# Designing a minibinder against a Phytoplasma DUF2963 protein

The target is a DUF2963 domain-containing protein from Phytoplasma australiense, and the sequence used may represent just one of its domains.

Target sequence: MNYQKTFYYDDGKTKKFVVEYTPDGKKTKWNEYYSDGETIYYITEYHPETEEVIKQTNYNSDGKLTTEIFYDGDGETIDYIRKYNPQTGKLIKFTKYREDGETIDYITEFKYHPKTNKLIKTTGFSFDRKRIAFIYKHHPNGKLFKRTYYNSDGTINKK

The starting design is a minibinder of 92 residues: MKIRVDVFGRSLDEKGSVLVFIFADGDLISAEQMKVSEDTARLIRKIAKRLPDASEEDEERLKKALTESVKKIVREELGVDVTEDDIDVEVN

Folding the sequences together gives this model.
């Protein structure tokens, strides 16, 4: 069965991080805390066979999810990032990177109705051409009612 | 429960990874860069080139190809089991 170890600051009382391991001693999860030793700061998840980083989940000082970073198979190159509204827990931004893990390929933004918290607008951006690629609009009940697509020259793709 | 899957054909890269949004009863439950087989990638490209006139046969083939991945994501996100008949796939 998997097991974990807790590591402390020099005071021996305040948690610094908690690491989870496979039975054969490979890291599977790293839980880093804020300086209070109680509020999670980030969680890193590792492939159980290779120990390559597969995902990092970040939290703010109120303990709310802010971002998730997904890595490709080398454990070092960012594949994409999800950004969340910490007050609602909803996904607000998706950023996909090119193979170099540094150049943005595209961004998708999600906008929610302030009262119902239902998705009302999705906007896709092609970043290498610095233009909007699509806009989706949703009724407050979540149903899609309009799709607008843009050609590479910036004109609206008809129908 | 109705599951809608939007597949963005223009996001398909050379590694066979494509942007997918998954909605459950109108609520977005997942947005991911989903890795697909080479056969599925070819099918997505074919459908995307034919929009809006893609054949129903090709769309049904894509639905079948993605069904198990979608079921897994729905199970992980919502704890619910769905069937192929609950899933609708659209390429954009």
């Amino acid at each position: 069965m998997n097991y974990q170890k807790t590591f402390y600051y020099d005071d021996g009382k305040t948690k610094k991080f908690v690491v989870e391991y496979t039975p054969d001693g490979k890291k599977t999860k790293w839980n880093e805390y804020y300086s209070d030793g109680e509020t999670i700061y980030y969680i890193t998840e590792y492939h159980p066979e290779t120990e390559e980083v597969i995902k990092q989940t970040n939290y703010n000082s109120d303990g709310k999810l802010t971002t998730e970073i997904f890595y490709d198979g080398d454990g070092e190159t960012i594949d994409y990032i999800r950004k969340y509204n910490p007050q609602t827990g909803k996904l607000i931004k998706f950023t996909k990177y090119r193979e170099d893990g540094e150049t943005i390929d595209y961004i998708t933004e999600f906008k929610y109705h302030p009262k119902t918290n239902k998705l009302i607008k999705t906007t896709g951006f092609s970043f290498d051409r610095k233009r909007i690629a699509f806009i989706y609009k949703h009724h407050p009940n979540g149903k899609l009612f309009k799709r607008t697509y843009y050609n590479s020259d910036g004109t609206i793709n008809k129908k | 429960m109705k599951i809608r899957v939007d597949v963005f054909g223009r996001s398909l890269d050379e590694k066979g990874s494509v942007l997918v949004f998954i909605f459950a009863d109108g609520d977005l439950i997942s947005a991911e860069q989903m890795k697909v087989s080479e056969d599925t990638a070819r099918l997505i490209r074919k459908i995307a080139k034919r929009l809006p006139d893609a054949s129903e046969e090709d769309e049904e083939r894509l639905k079948k190809a993605l069904t198990e991945s979608v079921k897994k994501i729905v199970r992980e996100e919502l704890g619910v089991d769905v069937t192929e008949d609950d899933i609708d796939v659209e390429v954009n």

The site is a face of β-strands rich in aromatic residues, including the target's Y80, F94, Y106, F110, F134 and Y136. Basic residues such as R82, K96 and R147 lie among them, and loops border the face. The binder meets it mainly with its own four strands. All structures and effects described here come from computation, with interfaces scored rather than tested by experiment. Each variant is made from the running best and compared with it.

## A31S and Q33R

Combining A31S and Q33R, both in the binder's third strand, gives a variant that ranks worse than the starting design. Originally, A31 forms a backbone hydrogen bond to the target's R82 and rests against its F94, while Q33 lies on the target's Y80 and K96 and hydrogen bonds to Y106. The variant cannot be placed reliably, so its contacts are unknown. Arginine beside the target's K96 could be repelled, but the serine may also contribute.

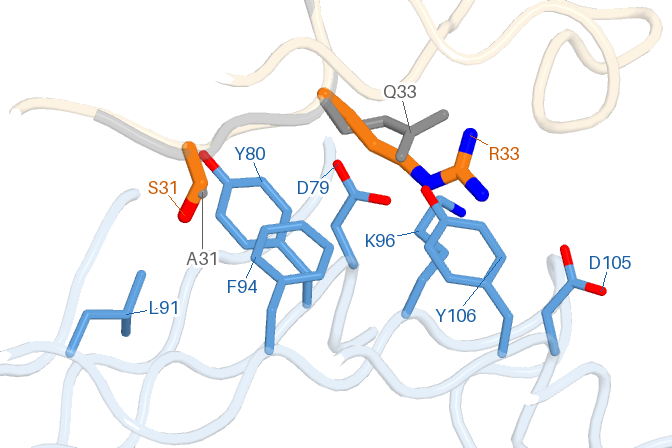
Q33R and A31S laid onto the earlier design's pose near the target's Y80, F94, K96 and Y106, with old side chains gray, new ones orange and target residues blue. Throughout, dashed lines are the polar contacts of just the one model drawn; some don't hold up in repeat predictions, and the text doesn't count them.

## F21M and G26D

With F21M and G26D, the design is predicted to bind much more tightly, and it becomes the running best. In the second strand, phenylalanine 21 contacts the target's T108, F110 and F134. Methionine keeps the last two and trades T108 for Y136, perhaps because a flexible chain fits well between rings. In the following loop, glycine 26 only grazes the target's G142, whereas aspartate lies against L144 and hydrogen bonds to its backbone. The binder's D6 also gains a salt bridge to the target's R147. This variant cannot apportion the gain between the two substitutions.

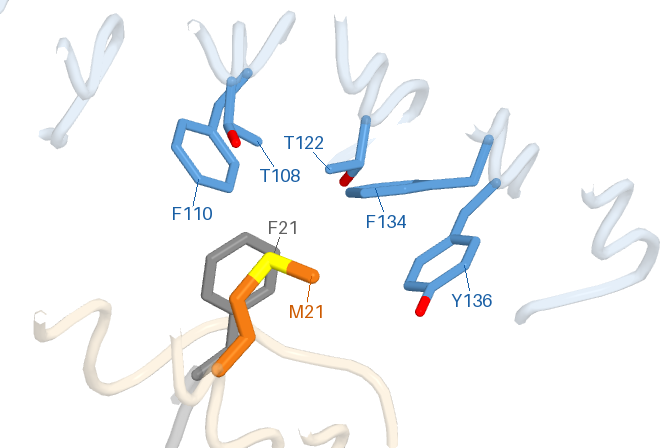
F21M among the target's T108, F110, T122, F134 and Y136.

## Q33N and N92D

The variant carrying Q33N and N92D is inferior by the score. Locally, little seems amiss. Asparagine 33 stays against the target's Y80 and K96 and adds a hydrogen bond to D79, and aspartate 92, in the fourth strand, keeps the hydrogen bond and packing with the target's Y149. Elsewhere, however, the binder's D26 loses its hold on the target's L144, which may outweigh the new bond.

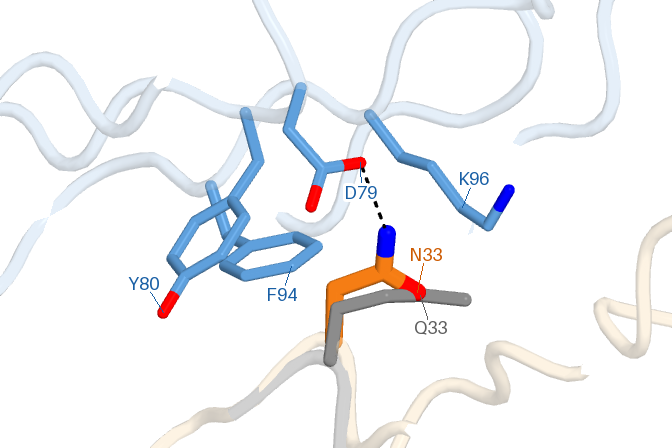
Q33N beside the target's D79, Y80, F94 and K96.

## F8K and Q33R

F8K together with Q33R ranks far worse, and the model finds no dependable arrangement of the complex. In the running best, F8 of the first strand lies against the target's Y106, A133 and F134, and Q33 against its Y80 and K96. Both substitutions bring positive charge to partly aromatic surfaces. Arginine 33 is common to this variant and the earlier one that could not be placed, which makes it suspect, although it is never tested alone.

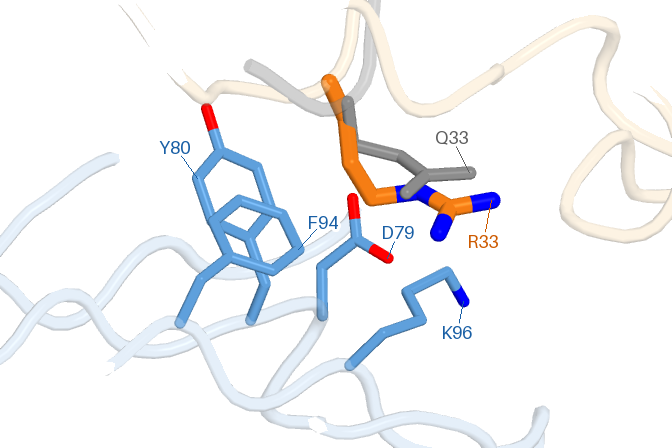
Q33R laid onto the earlier design's pose, with the target's D79, Y80, F94 and K96.

## F23V

On its own, F23V is predicted to bind far more weakly. The phenylalanine extends from the second strand to the target's L119 and Y136, while valine keeps no consistent contact. The binder's D6 also loses its hydrogen bond to the target's Y136. The likely explanation is reach: valine is hydrophobic but too short to fill the space that the ring occupies.

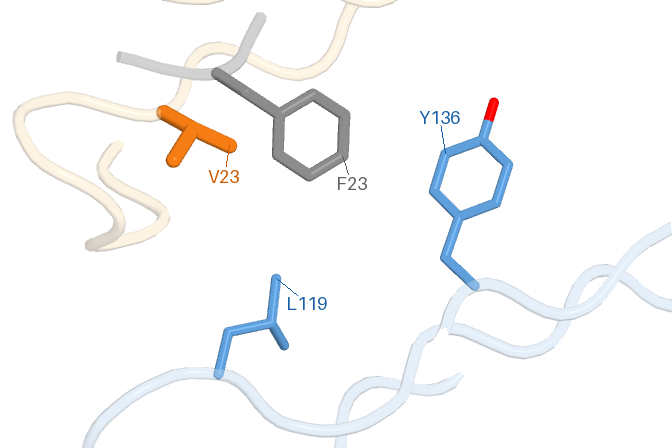
F23V with the target's L119 and Y136.

## F8Q and R50E

Substituting F8Q and R50E leaves the ranking about the same. Glutamine 8 gives up the target's Y106 and A133, but stays against F134 and adds a hydrogen bond to Y136. Arginine 50, in a binder loop, only brushes the target's K159, and glutamate there has no lasting partner. Position 8 apparently does not require a ring, perhaps because the hydrogen bond offsets the lost packing. The running best is unchanged.

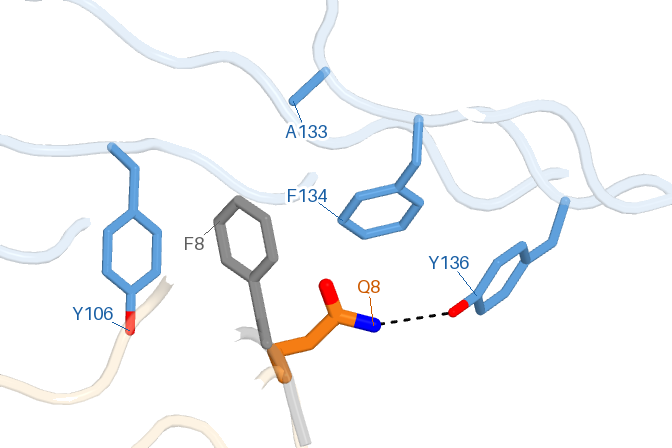
F8Q near the target's Y106, A133, F134 and Y136.

## Q33I

By the score, Q33I is neither superior nor inferior, and it is not kept. Isoleucine retains glutamine's contacts with the target's Y80 and K96 and adds F94, while the binder's F8 and R10 lose touch with the target's Y106. Position 33 thus seems to accept a nonpolar side chain, although the added contact brings no net gain.

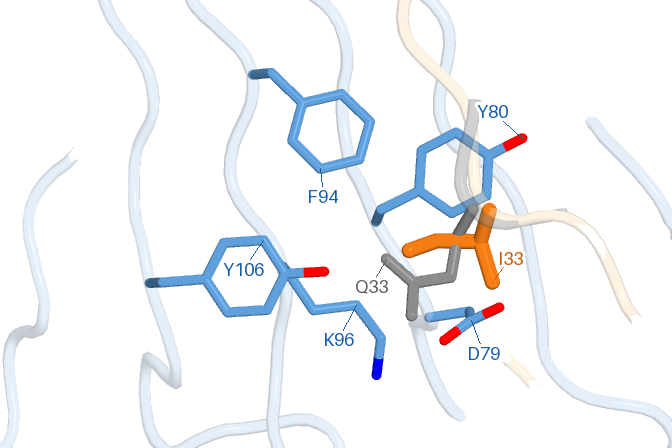
Q33I against the target's Y80, F94 and K96, with D79 and Y106 also drawn.

## R4S and F23L

R4S paired with F23L ranks worse. Serine 4, in the first strand, removes a positive charge close to the target's R147, which should if anything help, and makes no stable contact itself. Leucine 23 only skims the target's L119 and H138, where phenylalanine sits firmly against L119 and Y136. Given the valine result, lost bulk at position 23 is the more probable cause.

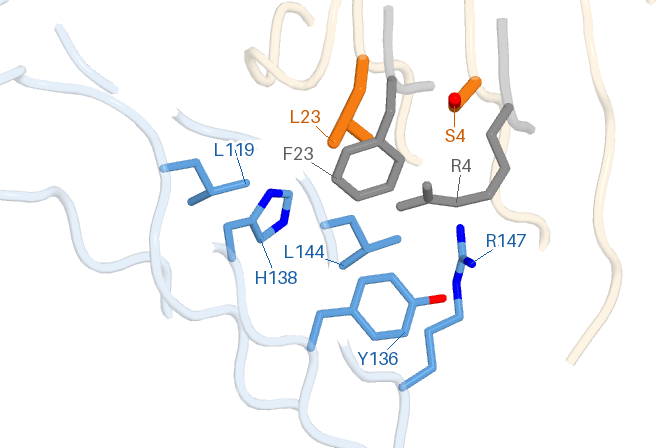
F23L and R4S with the target's L119, Y136, H138, L144 and R147.

## R10K and D26N

Two conservative loop substitutions, R10K and D26N, are together predicted to weaken binding. The backbone hydrogen bond between binder residue 10 and the target's Y106 disappears, and the lysine sits near the like-charged R131 of the target. Asparagine 26 lies against the target's K143 but loses both the packing and the backbone hydrogen bond with L144. A carboxylate may be the better acceptor there, though either substitution could account for the decline.

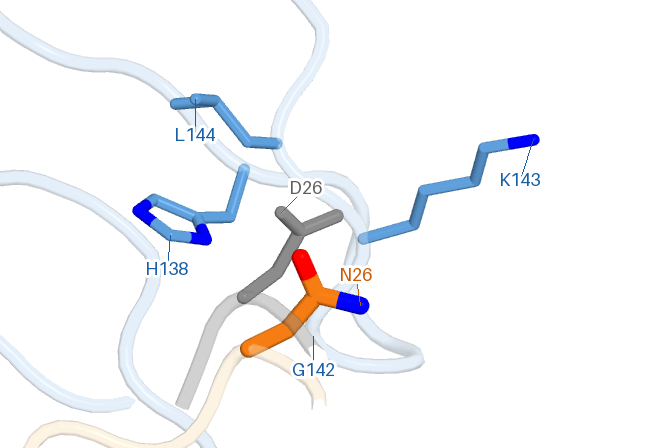
D26N next to the target's H138, G142, K143 and L144.

## L19Y

The single substitution L19Y is superior by the score and is carried forward. Leucine 19, in the second strand, contacts the target's F94. Tyrosine preserves that contact and adds a hydrogen bond to the target's T108. It plausibly suits this spot because the ring covers an aromatic surface while the hydroxyl reaches a polar group set within it.

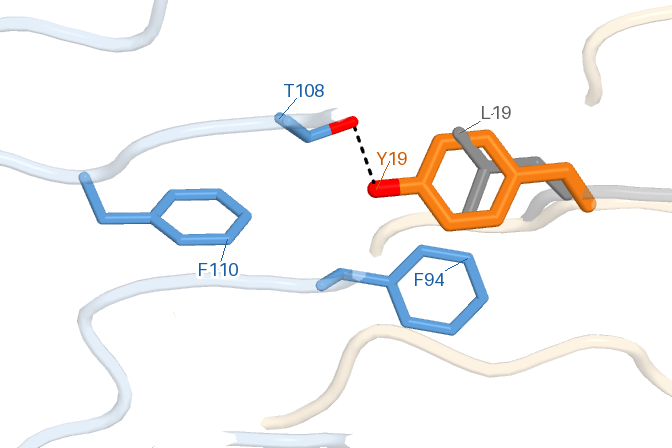
L19Y with the target's F94, T108 and F110.

## F8W and I47L

Adding F8W and I47L makes no appreciable difference to the ranking. In the running best, F8 now touches only the target's F134, and tryptophan extends to Y106 and A133 as well. Position 47, in the binder's first helix, has no persistent contact as either isoleucine or leucine. Neither substitution is retained.

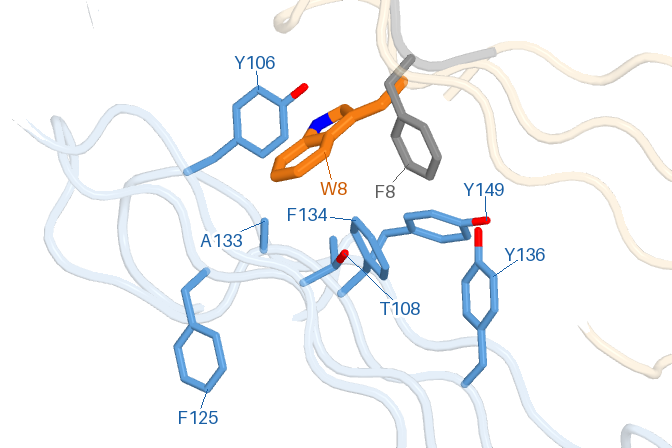
F8W near the target's Y106, A133 and F134 and their neighbors.

## F8W

Taken alone, F8W is again predicted to bind about as tightly as the running best. The indole covers the target's Y106, A133 and F134 as before, and in both tryptophan variants the binder's R10 approaches the target's R129. That repulsion might cancel the extra packing, or bulk at position 8 may simply matter little. Phenylalanine stays.

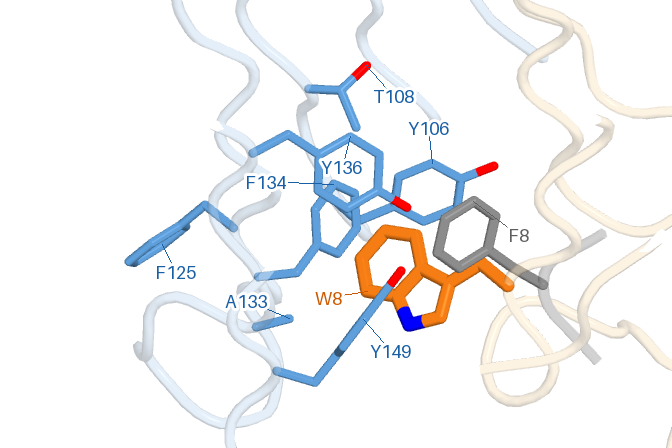
F8W with target residues including Y106, A133, F134 and Y136.

## Y19W and E90R

Y19W with E90R is far inferior by the score, and no trustworthy binding mode emerges. Tryptophan lacks the hydroxyl with which Y19 bonds to the target's T108, and its larger ring may fit poorly against F94. In the fourth strand, E90 forms a salt bridge with the target's R147, so arginine would turn an attraction into a repulsion. Both explanations are plausible, and this variant cannot separate them.

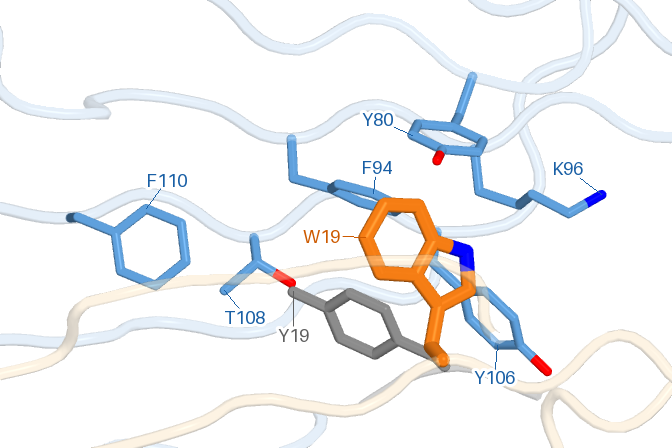
Y19W laid onto the earlier design's pose, with target residues including F94, Y106 and T108.

## A48S

The ranking is essentially unmoved by A48S. Neither alanine nor serine at this position in the first helix engages the target consistently, so a small change in polarity has little to act on. Alanine remains.

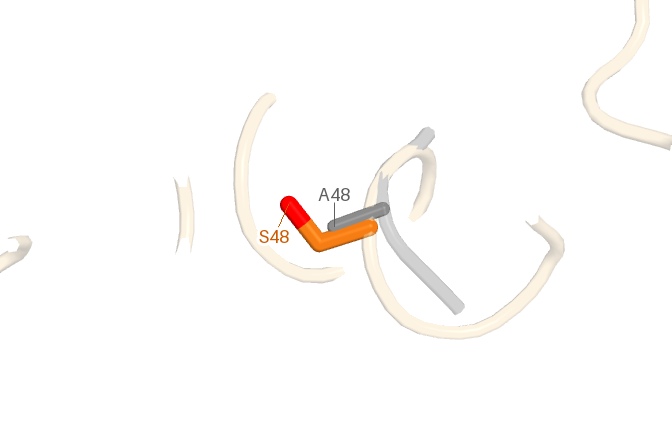
A48S, with no target residue close enough to be drawn.

## L28V and Q33M

L28V and Q33M, both in the third strand, yield a design that ranks better and becomes the running best. Valine 28 keeps leucine's contact with the target's F110 and exchanges L91 for L119. Methionine 33 adds the target's F94 to Y80 and K96, and the binder's A31 also settles against F94. Isoleucine 33 reached the same three residues without benefit, so that contact alone does not explain the gain. Methionine's flexibility, the smaller valine or both may be responsible.

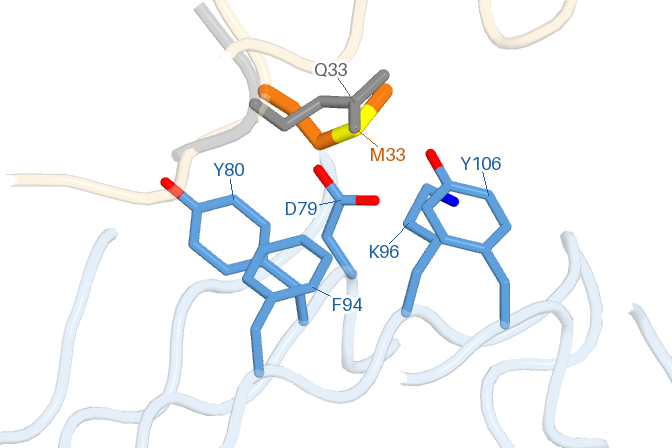
Q33M against the target's Y80, F94 and K96, with D79 and Y106 also drawn.

## D26G

The reversion D26G is predicted to bind more weakly. Aspartate lies against the target's K143 and L144 and hydrogen bonds to the L144 backbone, whereas glycine makes only glancing contact with the target's L119, H138 and G142. This isolates a contribution from D26, probably as an anchor to the target's loop, and suggests that it supplied part of the earlier gain alongside F21M.

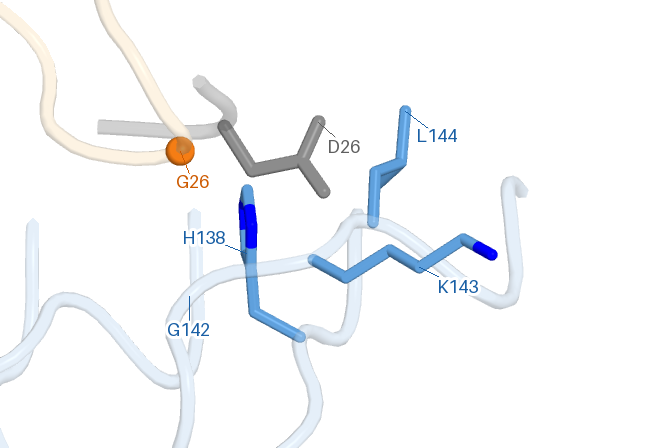
D26G beside the target's H138, G142, K143 and L144.

## Y19L and S30E

Y19L combined with S30E ranks much worse. Leucine 19 keeps the target's F94 but loses the contact with Y106 and the hydrogen bond to T108. In the third strand, glutamate 30 replaces serine's hydrogen bond to the target's R82 with a salt bridge, which does not rescue the design. Losing the tyrosine probably matters, given its earlier benefit, but the glutamate may add to the cost.

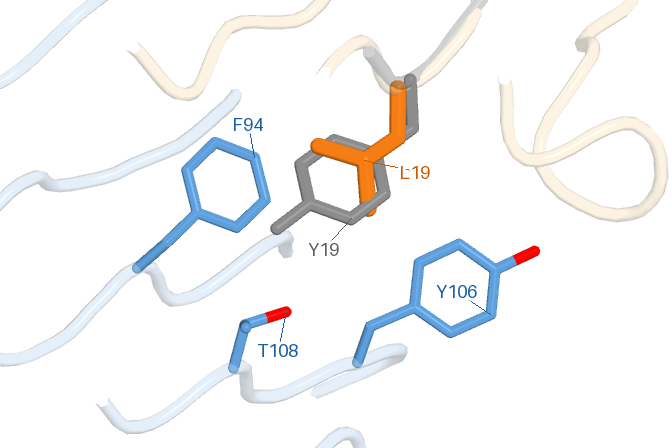
Y19L with the target's F94, Y106 and T108.

## The final design

The best design overall carries L19Y, F21M, G26D, L28V and Q33M. It ranks far better than the start, and its interface is predicted with confidence.

Final sequence: MKIRVDVFGRSLDEKGSVYVMIFADDDVISAEMMKVSEDTARLIRKIAKRLPDASEEDEERLKKALTESVKKIVREELGVDVTEDDIDVEVN

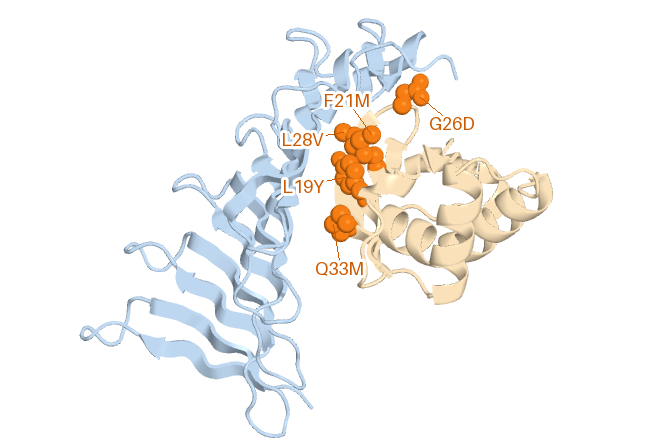
The whole final complex, with the target pale blue, the binder pale orange and side chains that differ from the start as orange spheres.

## What this target wants from a binder

The predictions favor a second strand that covers the target's aromatic face. Binder position 19 does best with tyrosine, lying on the target's F94 and Y106 and bonding to T108. Position 23 favors a large ring that reaches the target's L119 and Y136. Between them, methionine 21 fits among the target's F110, T122, F134 and Y136, although its effect is never isolated. In the adjoining loop, aspartate 26 is preferred for its bond to the target's L144 backbone.

On the third strand, the predictions favor valine 28 and methionine 33 as a pair, alongside the retained bonds from the binder's S30 and A31 to the target's R82. Acidic residues at binder positions 27 and 90 complement the target's K90 and R147. Position 8 tolerates phenylalanine, tryptophan or glutamine, and the modest changes tried at 47, 48 and 50 appear to matter little.

The clearest things to avoid are a short side chain at binder position 23 and glycine at 26. Leucine or tryptophan at 19, and new positive charge at 8, 33 or 90, also appear in poorly ranked variants, though the evidence against those charges comes only from paired substitutions.